# A nanobody against ribosomal protein S16, edit by edit

The nanobody covered one face of a helix and the nearby C-terminal tail of 30S ribosomal protein S16 from the Microgenomates group. All structures and binding outcomes here were computed, and none was tested experimentally.

Target sequence: MLTIRLTPIGKKHQRHYRIVVMPARSKLTGIPIATLGTPDKYDAKALADWITKGAQPSLKIREICKIS

Starting nanobody: QVKLEESGGGSVQTGGSLRLTCAASGRTDDTYSMGWFRQAPGKEREFVSGISRDGRSIGYADSVKGRFTISRDNAKNTVDLQMNSLKPEDTAIYYCAATTLYRDGGKTVLDHYWGQGTQVTVSS

Predicted starting complex, target first:
């Protein structure tokens, strides 16, 4: 099963967050299957495609993207 | 705003078939995809199947692959789920869901809508 979640990138003092698609139970530092952008600027069409195919958005992603 | 109405639920015996229909109404022009989720008592709602408006993105949960078929009729704004070889484990409330995409202020915005659900019961 695939999930959509936030993952940190960058150095400890310059962390940024990306919206990524990853296998369930993957560690946050694993290599993502896809990268959809940042919370402020993400590819909504690609996000909709992954959701259509069964990727499960995390609670945080649902809040950021206003998915109920 | 999109309104979703499910129909076709009911009771069948193991091995039986049912066909669910979801009709979308309201502002359906922005609907990117539609699909089905289900929730059994005491369990979380889970993905069953989804299909994009153009039919190019289709998904099935592993537990239903080969048994369920999703199809879309864009002229009627409906999505059907043909459920074959039903098992007691398929017993749940089945919810239609829609994902909409629309342009707002130069941005593409994603919204998600739910129907009220239809009961499917599969007896031994």

Numbering runs sequentially along each chain, without an antibody scheme. In the starting model, the binder's Tyr32, Thr99, Leu101, Thr108 and Leu110 lay over the target's helix between Ala44 and Asp49. The binder's Ser33, Phe47 and Ser57 gathered around the helix end, near target Thr52 and Lys53, while its Leu110, His112 and Trp114 reached the tail at Ile67 and Ser68.

Every edit was made in the binder. Each variant was compared with the parent sequence, meaning the best design up to that point.

## S52N and G59P

The prediction was that S52N with G59P weakened binding greatly. Both original CDR2 residues had grazed target Thr52, and Gly59 also brushed Lys53. The variant had no reliable pose. Asparagine adds bulk and proline restricts the backbone, so either could have disturbed the fit.

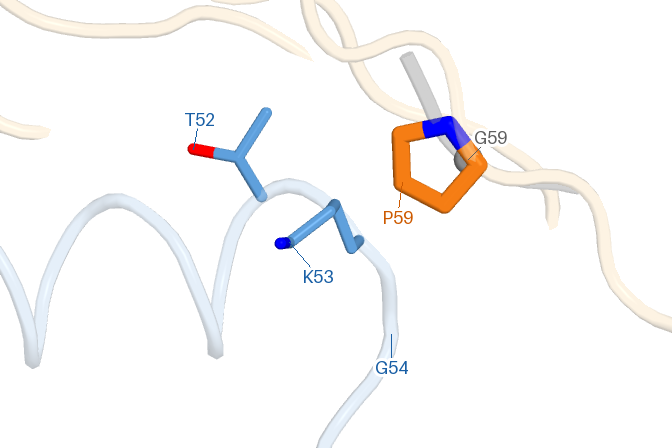
G59P near target Thr52, Lys53 and Gly54, laid onto the parent's pose, with the old side chain gray, the new one orange and target residues blue. Each close-up shows one of several predicted models, with close polar atoms joined by dashes; the discussion ignores those that don't recur across predictions.

## G59D and L101F

Model output for G59D with L101F showed severely impaired binding. Leu101 in CDR3 had rested against target Ala44, Lys45 and Ala48, but the variant could not be placed with confidence. A charge near the helix end or a bulky ring against those alanines might have been responsible.

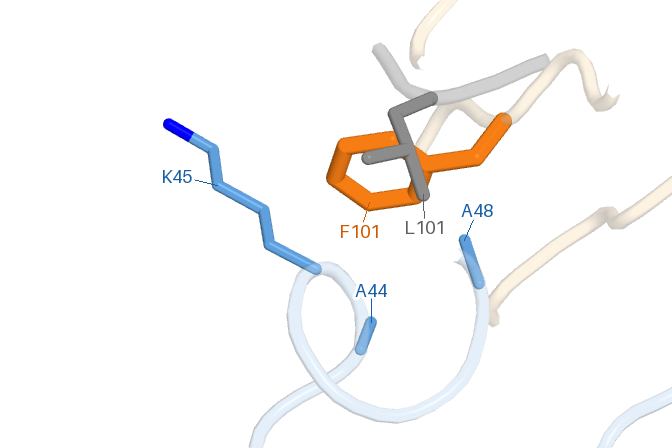
L101F beside target Ala44, Lys45 and Ala48.

## G50E

For predicted binding, G50E was very harmful. Gly50 in CDR2 had only skimmed target Thr52, and no dependable pose remained with glutamate. The light contact probably concealed a tight space, where having no side chain let the helix approach.

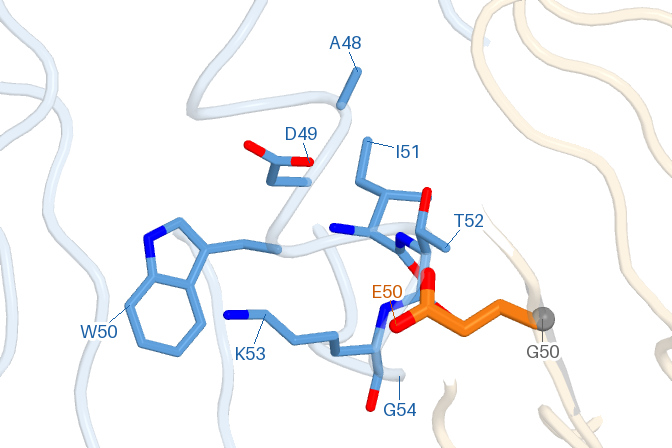
G50E laid onto the parent's pose, with target residues Ala48 through Gly54.

## G105S

The expectation from modelling was that G105S left binding about the same. Neither residue at this CDR3 position made steady contact with the target, so the added hydroxyl had no evident partner there. The edit was not kept.

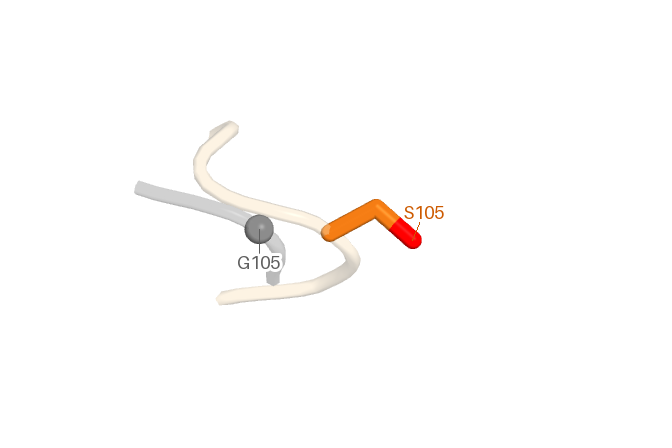
G105S, with no target residue close enough to be drawn.

## S33D

The model returned much poorer binding for S33D. Ser33 in CDR1 had sat against target Thr52 and hydrogen-bonded to it, whereas aspartate gave no trustworthy pose. A carboxylate is costly to bury and cannot normally donate a hydrogen bond, and the target's nearby Asp49 may have repelled it.

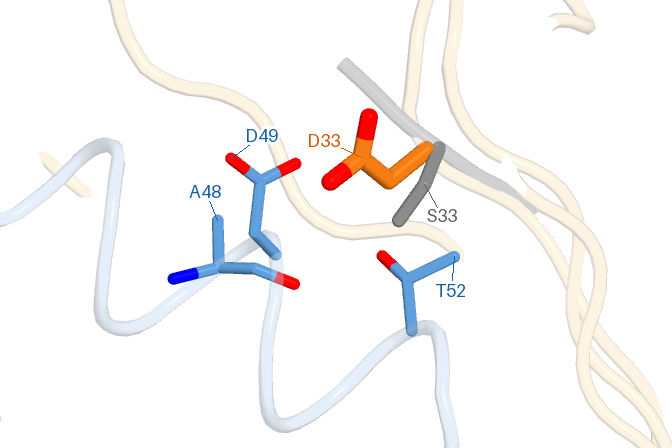
S33D laid onto the parent's pose, near target Ala48, Asp49 and Thr52.

## Y32S

For binding to the target, Y32S was predicted to be harmful. Tyr32 in CDR1 had spread across target Lys45, Ala48 and Asp49, with a hydrogen bond to Asp49. With serine the pose became uncertain, probably because so short a side chain could not cover the same surface.

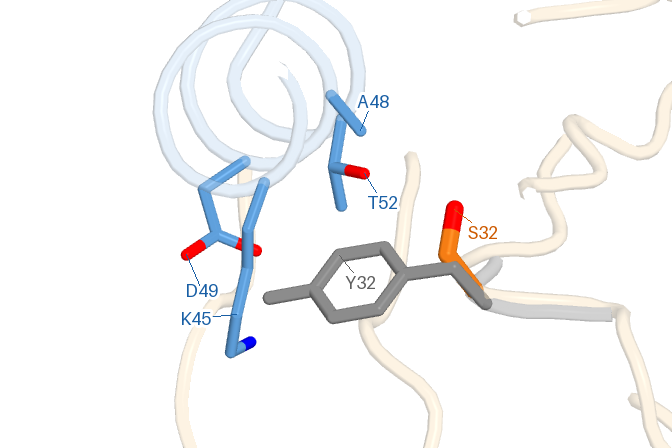
Y32S beside target Lys45, Ala48, Asp49 and Thr52.

## S52K

The computed result was that S52K weakened binding. The binder's Ser52 had lightly touched the target's Thr52, and the lysine variant found no convincing placement. Although target Asp49 offered an opposite charge nearby, the long side chain may have lacked room.

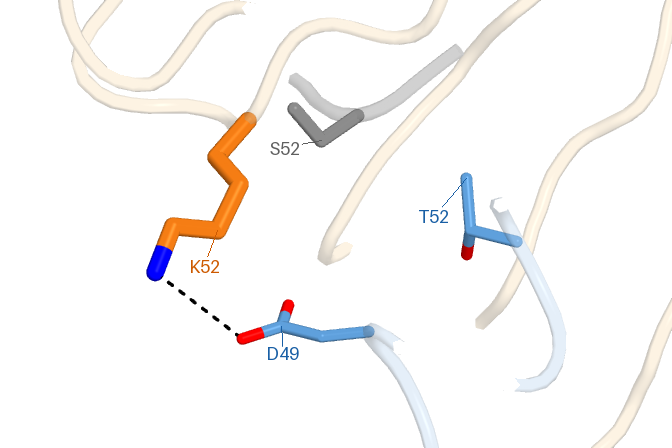
S52K near target Asp49 and Thr52.

## L101K

Model output for L101K indicated sharply impaired binding. Leucine's packing against target Ala44, Lys45 and Ala48 gave way to an unresolved pose. The alanine methyl groups plausibly suited a nonpolar partner, while lysine would have brought a positive charge close to Lys45.

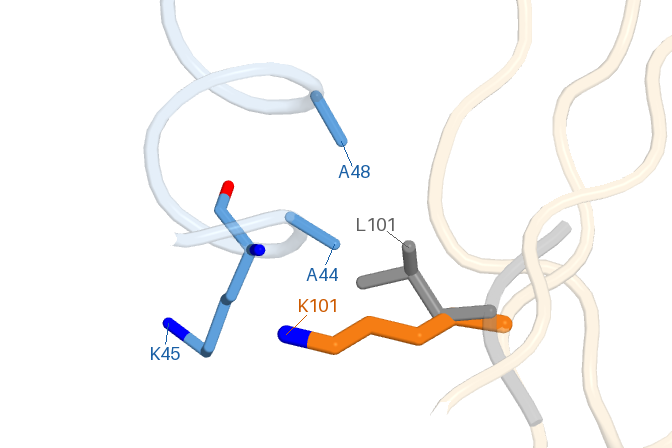
L101K laid onto the parent's pose, beside target Ala44, Lys45 and Ala48.

## T31I and Y102T

For modelled binding, T31I with Y102T was beneficial. Neither position 31 in CDR1 nor position 102 in CDR3 touched the target steadily, before or after, so their contacts did not explain the gain. An effect on loop shape was possible, but neither edit could be credited alone. Both entered the parent sequence.

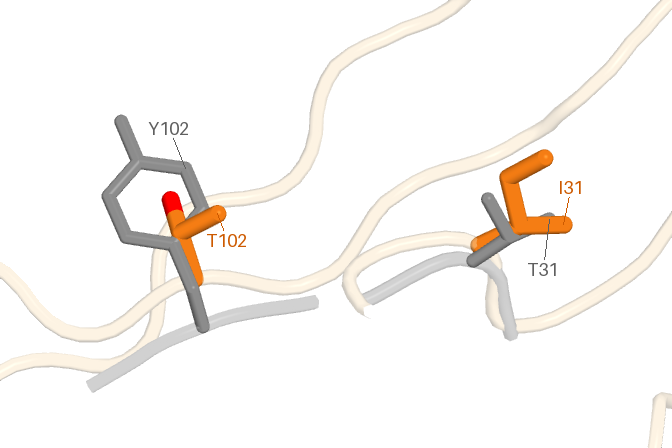
T31I and Y102T, with no target residue close enough to be drawn.

## S57I and H112I

The prediction was that S57I with H112I left binding essentially unchanged. In CDR2, Ser57 had hydrogen-bonded to target Asp49 and leaned on Lys53. Isoleucine gave up that bond and packed against Asp49, Thr52 and Lys53.

In CDR3, Ile112 retained histidine's contact with target Ile67 and the backbone hydrogen bond to Ser68, and also reached Ile51. Extra nonpolar contact may have offset the lost bond. Neither edit was kept.

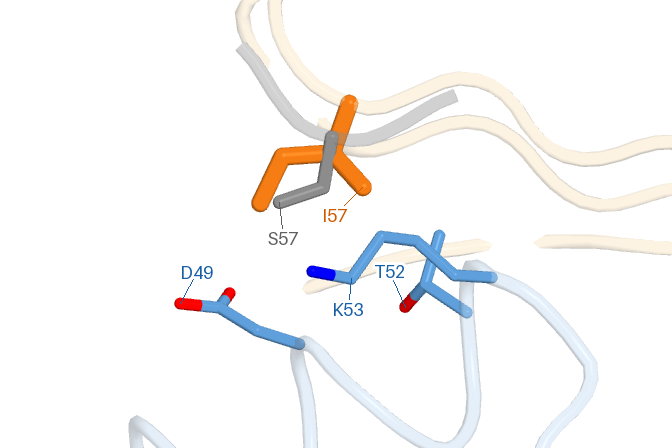
S57I beside target Asp49, Thr52 and Lys53.

## T99I

The model gave improved binding for T99I. In the parent, Thr99 in CDR3 only grazed target Ala48 and Ile51, whereas isoleucine packed against both. Replacing a hydroxyl with a larger hydrocarbon group probably filled space over this nonpolar patch while preserving threonine's branched shape. The edit joined the parent sequence.

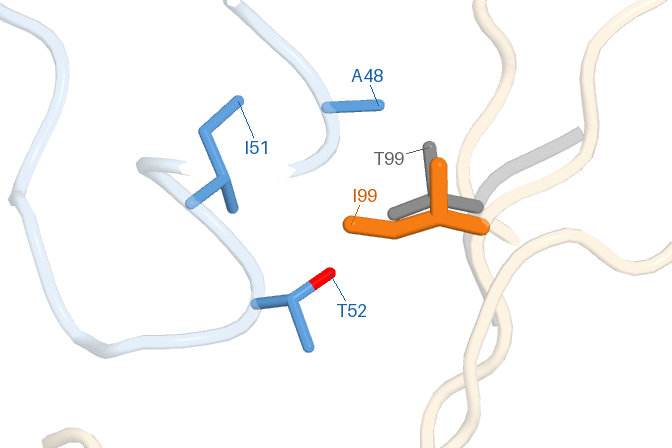
T99I beside target Ala48, Ile51 and Thr52.

## G50N

For binding to the target, G50N was computed to be highly damaging. Glycine's faint contact with target Thr52 was again replaced by an uncertain pose. Since neutral asparagine fared like glutamate, crowding seemed a likelier explanation than charge.

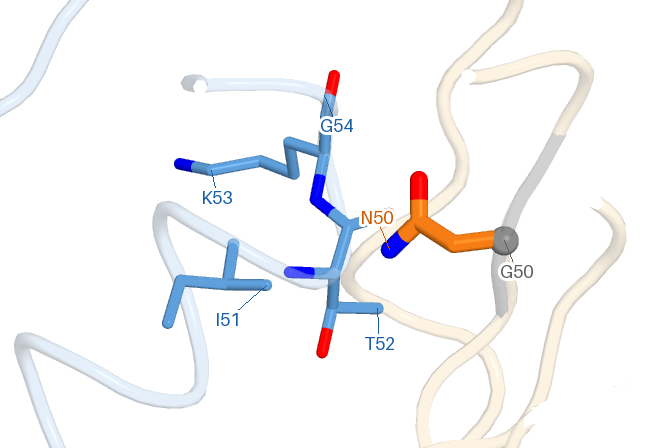
G50N laid onto the parent's pose, near target Ile51, Thr52, Lys53 and Gly54.

## Y32F

The expectation from modelling was that Y32F made little difference to binding. Phenylalanine still covered target Lys45, Ala48 and Asp49 but lacked tyrosine's hydrogen bond to Asp49. Together with Y32S, this suggested that the ring mattered more than the hydroxyl. The parent kept Tyr32.

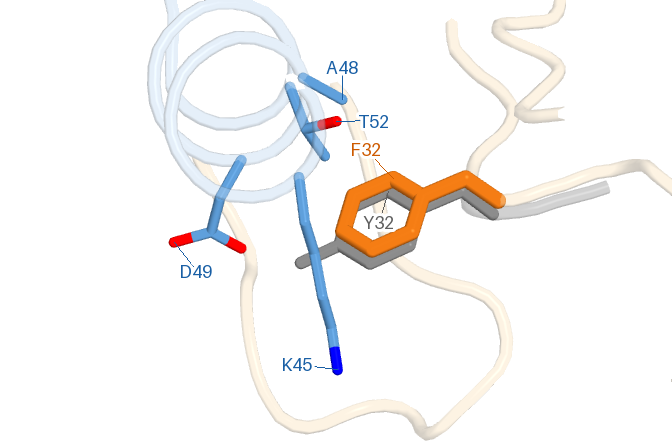
Y32F beside target Lys45, Ala48, Asp49 and Thr52.

## Y32E and S57I

Model output for Y32E with S57I showed impaired binding. Glu32 touched target Lys45 and formed a salt bridge with it, but lost tyrosine's contacts with Ala48 and Asp49 and placed a negative charge near Asp49. Ile57 again traded its hydrogen bond for packing on Asp49, Thr52 and Lys53, and the binder's Leu101 lost contact with Ala48.

Losing the ring and pairing like charges plausibly outweighed the salt bridge, although a contribution from S57I could not be excluded.

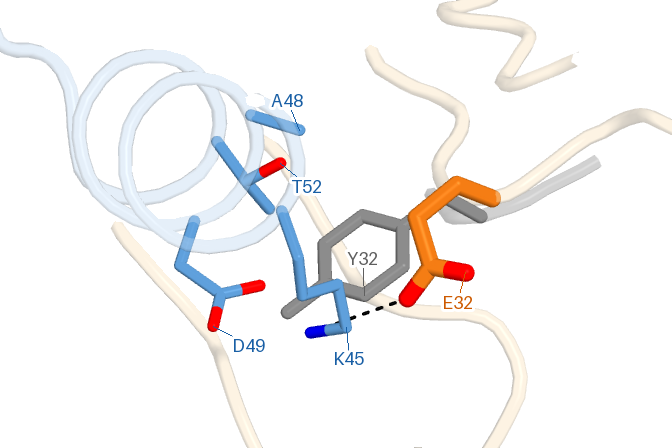
Y32E beside target Lys45, Ala48, Asp49 and Thr52.

## S33N and G50V

For predicted binding, S33N with G50V was strongly detrimental. Both original residues had met target Thr52, Ser33 through a hydrogen bond, and the variant had no reliable pose. Valine fitted the idea of crowding at position 50, so the separate effect of Asn33 remained unknown.

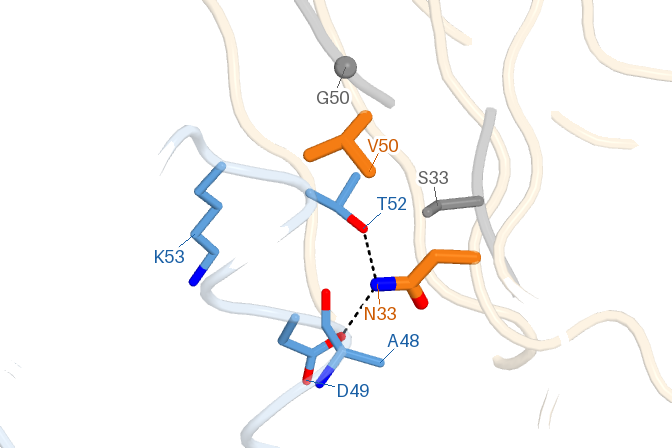
S33N and G50V near target Ala48, Asp49, Thr52 and Lys53.

## S52A

The computed result was that S52A left binding roughly where it had been. Alanine brushed target Thr52 just as serine had. Set beside the lysine variant, this suggested that small size mattered more here than a hydroxyl. The parent kept Ser52.

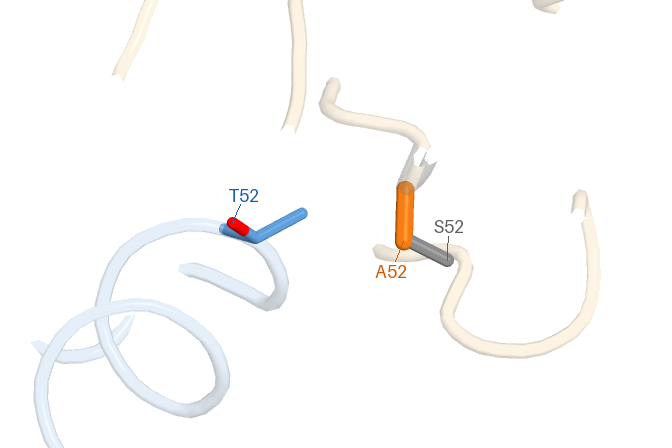
S52A near target Thr52.

## H112T

The model returned improved binding for H112T. His112 had packed against target Ile67 and made a backbone hydrogen bond to Ser68. Threonine hydrogen-bonded to both the backbone and the side chain of Ser68, while contact with Ile67 was lost here and at the binder's Leu110.

A short hydroxyl-bearing side chain apparently suited the polar chain end well enough to repay the lost packing. H112T was carried into the parent sequence.

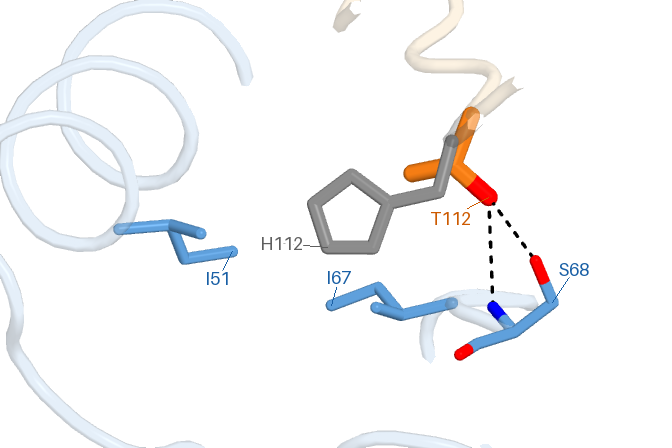
H112T near target Ile51, Ile67 and Ser68.

## S33A and G50R

For binding to the target, S33A with G50R was predicted to be very harmful. Alanine removed the hydroxyl that had bonded to target Thr52, and arginine put a long, charged side chain where glycine had skimmed that same residue. No credible pose emerged. Crowding at position 50 could have sufficed, leaving the cost of S33A unresolved.

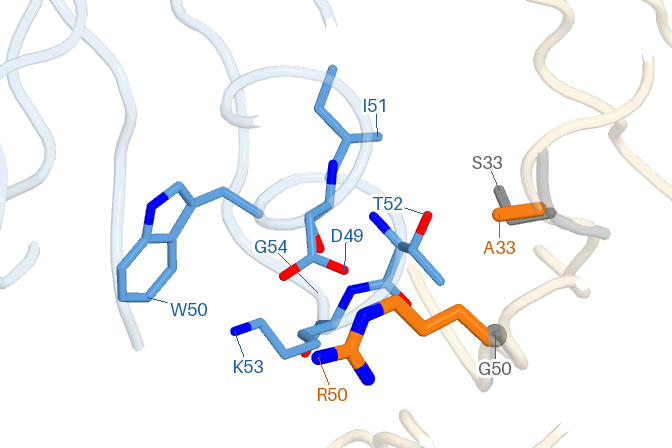
G50R and S33A laid onto the parent's pose, with target residues Asp49 through Gly54.

## The resulting design

The best design carried T31I, Y102T, T99I and H112T. It had a confidently modelled interface and was predicted to bind far better than the starting nanobody.

Final sequence: QVKLEESGGGSVQTGGSLRLTCAASGRTDDIYSMGWFRQAPGKEREFVSGISRDGRSIGYADSVKGRFTISRDNAKNTVDLQMNSLKPEDTAIYYCAAITLTRDGGKTVLDTYWGQGTQVTVSS

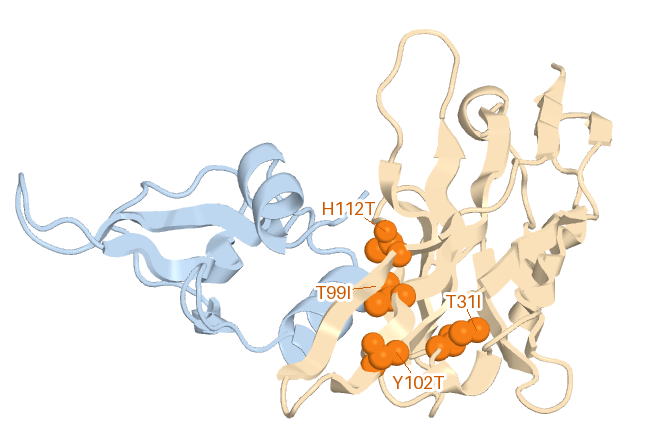
The final complex, with the target pale blue, the binder pale orange and side chains that differ from the start shown as orange spheres.

## What this target wants from a binder

The predictions favored nonpolar cover over the target's Ala44, Leu47, Ala48 and Ile51. The binder's Ile99 and Leu101 supplied it, alongside the unedited Thr108 and Leu110. At binder position 32 they favored an aromatic ring across target Lys45, Ala48 and Asp49, with tyrosine and phenylalanine serving about equally.

Around target Thr52, the models favored small binder residues: glycine at 50, serine or alanine at 52, and the hydrogen-bonding serine at 33. The binder's Phe47 covered the helix end and Ser57 bonded to target Asp49, though that bond appeared replaceable. Gly59 was changed only in pairs, so its tolerance remained unclear.

At the tail, the predictions favored hydrogen bonds to target Ser68, made by the binder's Thr112 and Trp114. They also favored the Ile31 and Thr102 pair, for reasons the contacts did not reveal.

The changes to avoid, on these predictions, were added bulk at binder position 50, lysine at 52 or 101, aspartate at 33 and loss of the ring at 32. No variant that introduced a charged residue improved predicted binding, even when it formed a salt bridge.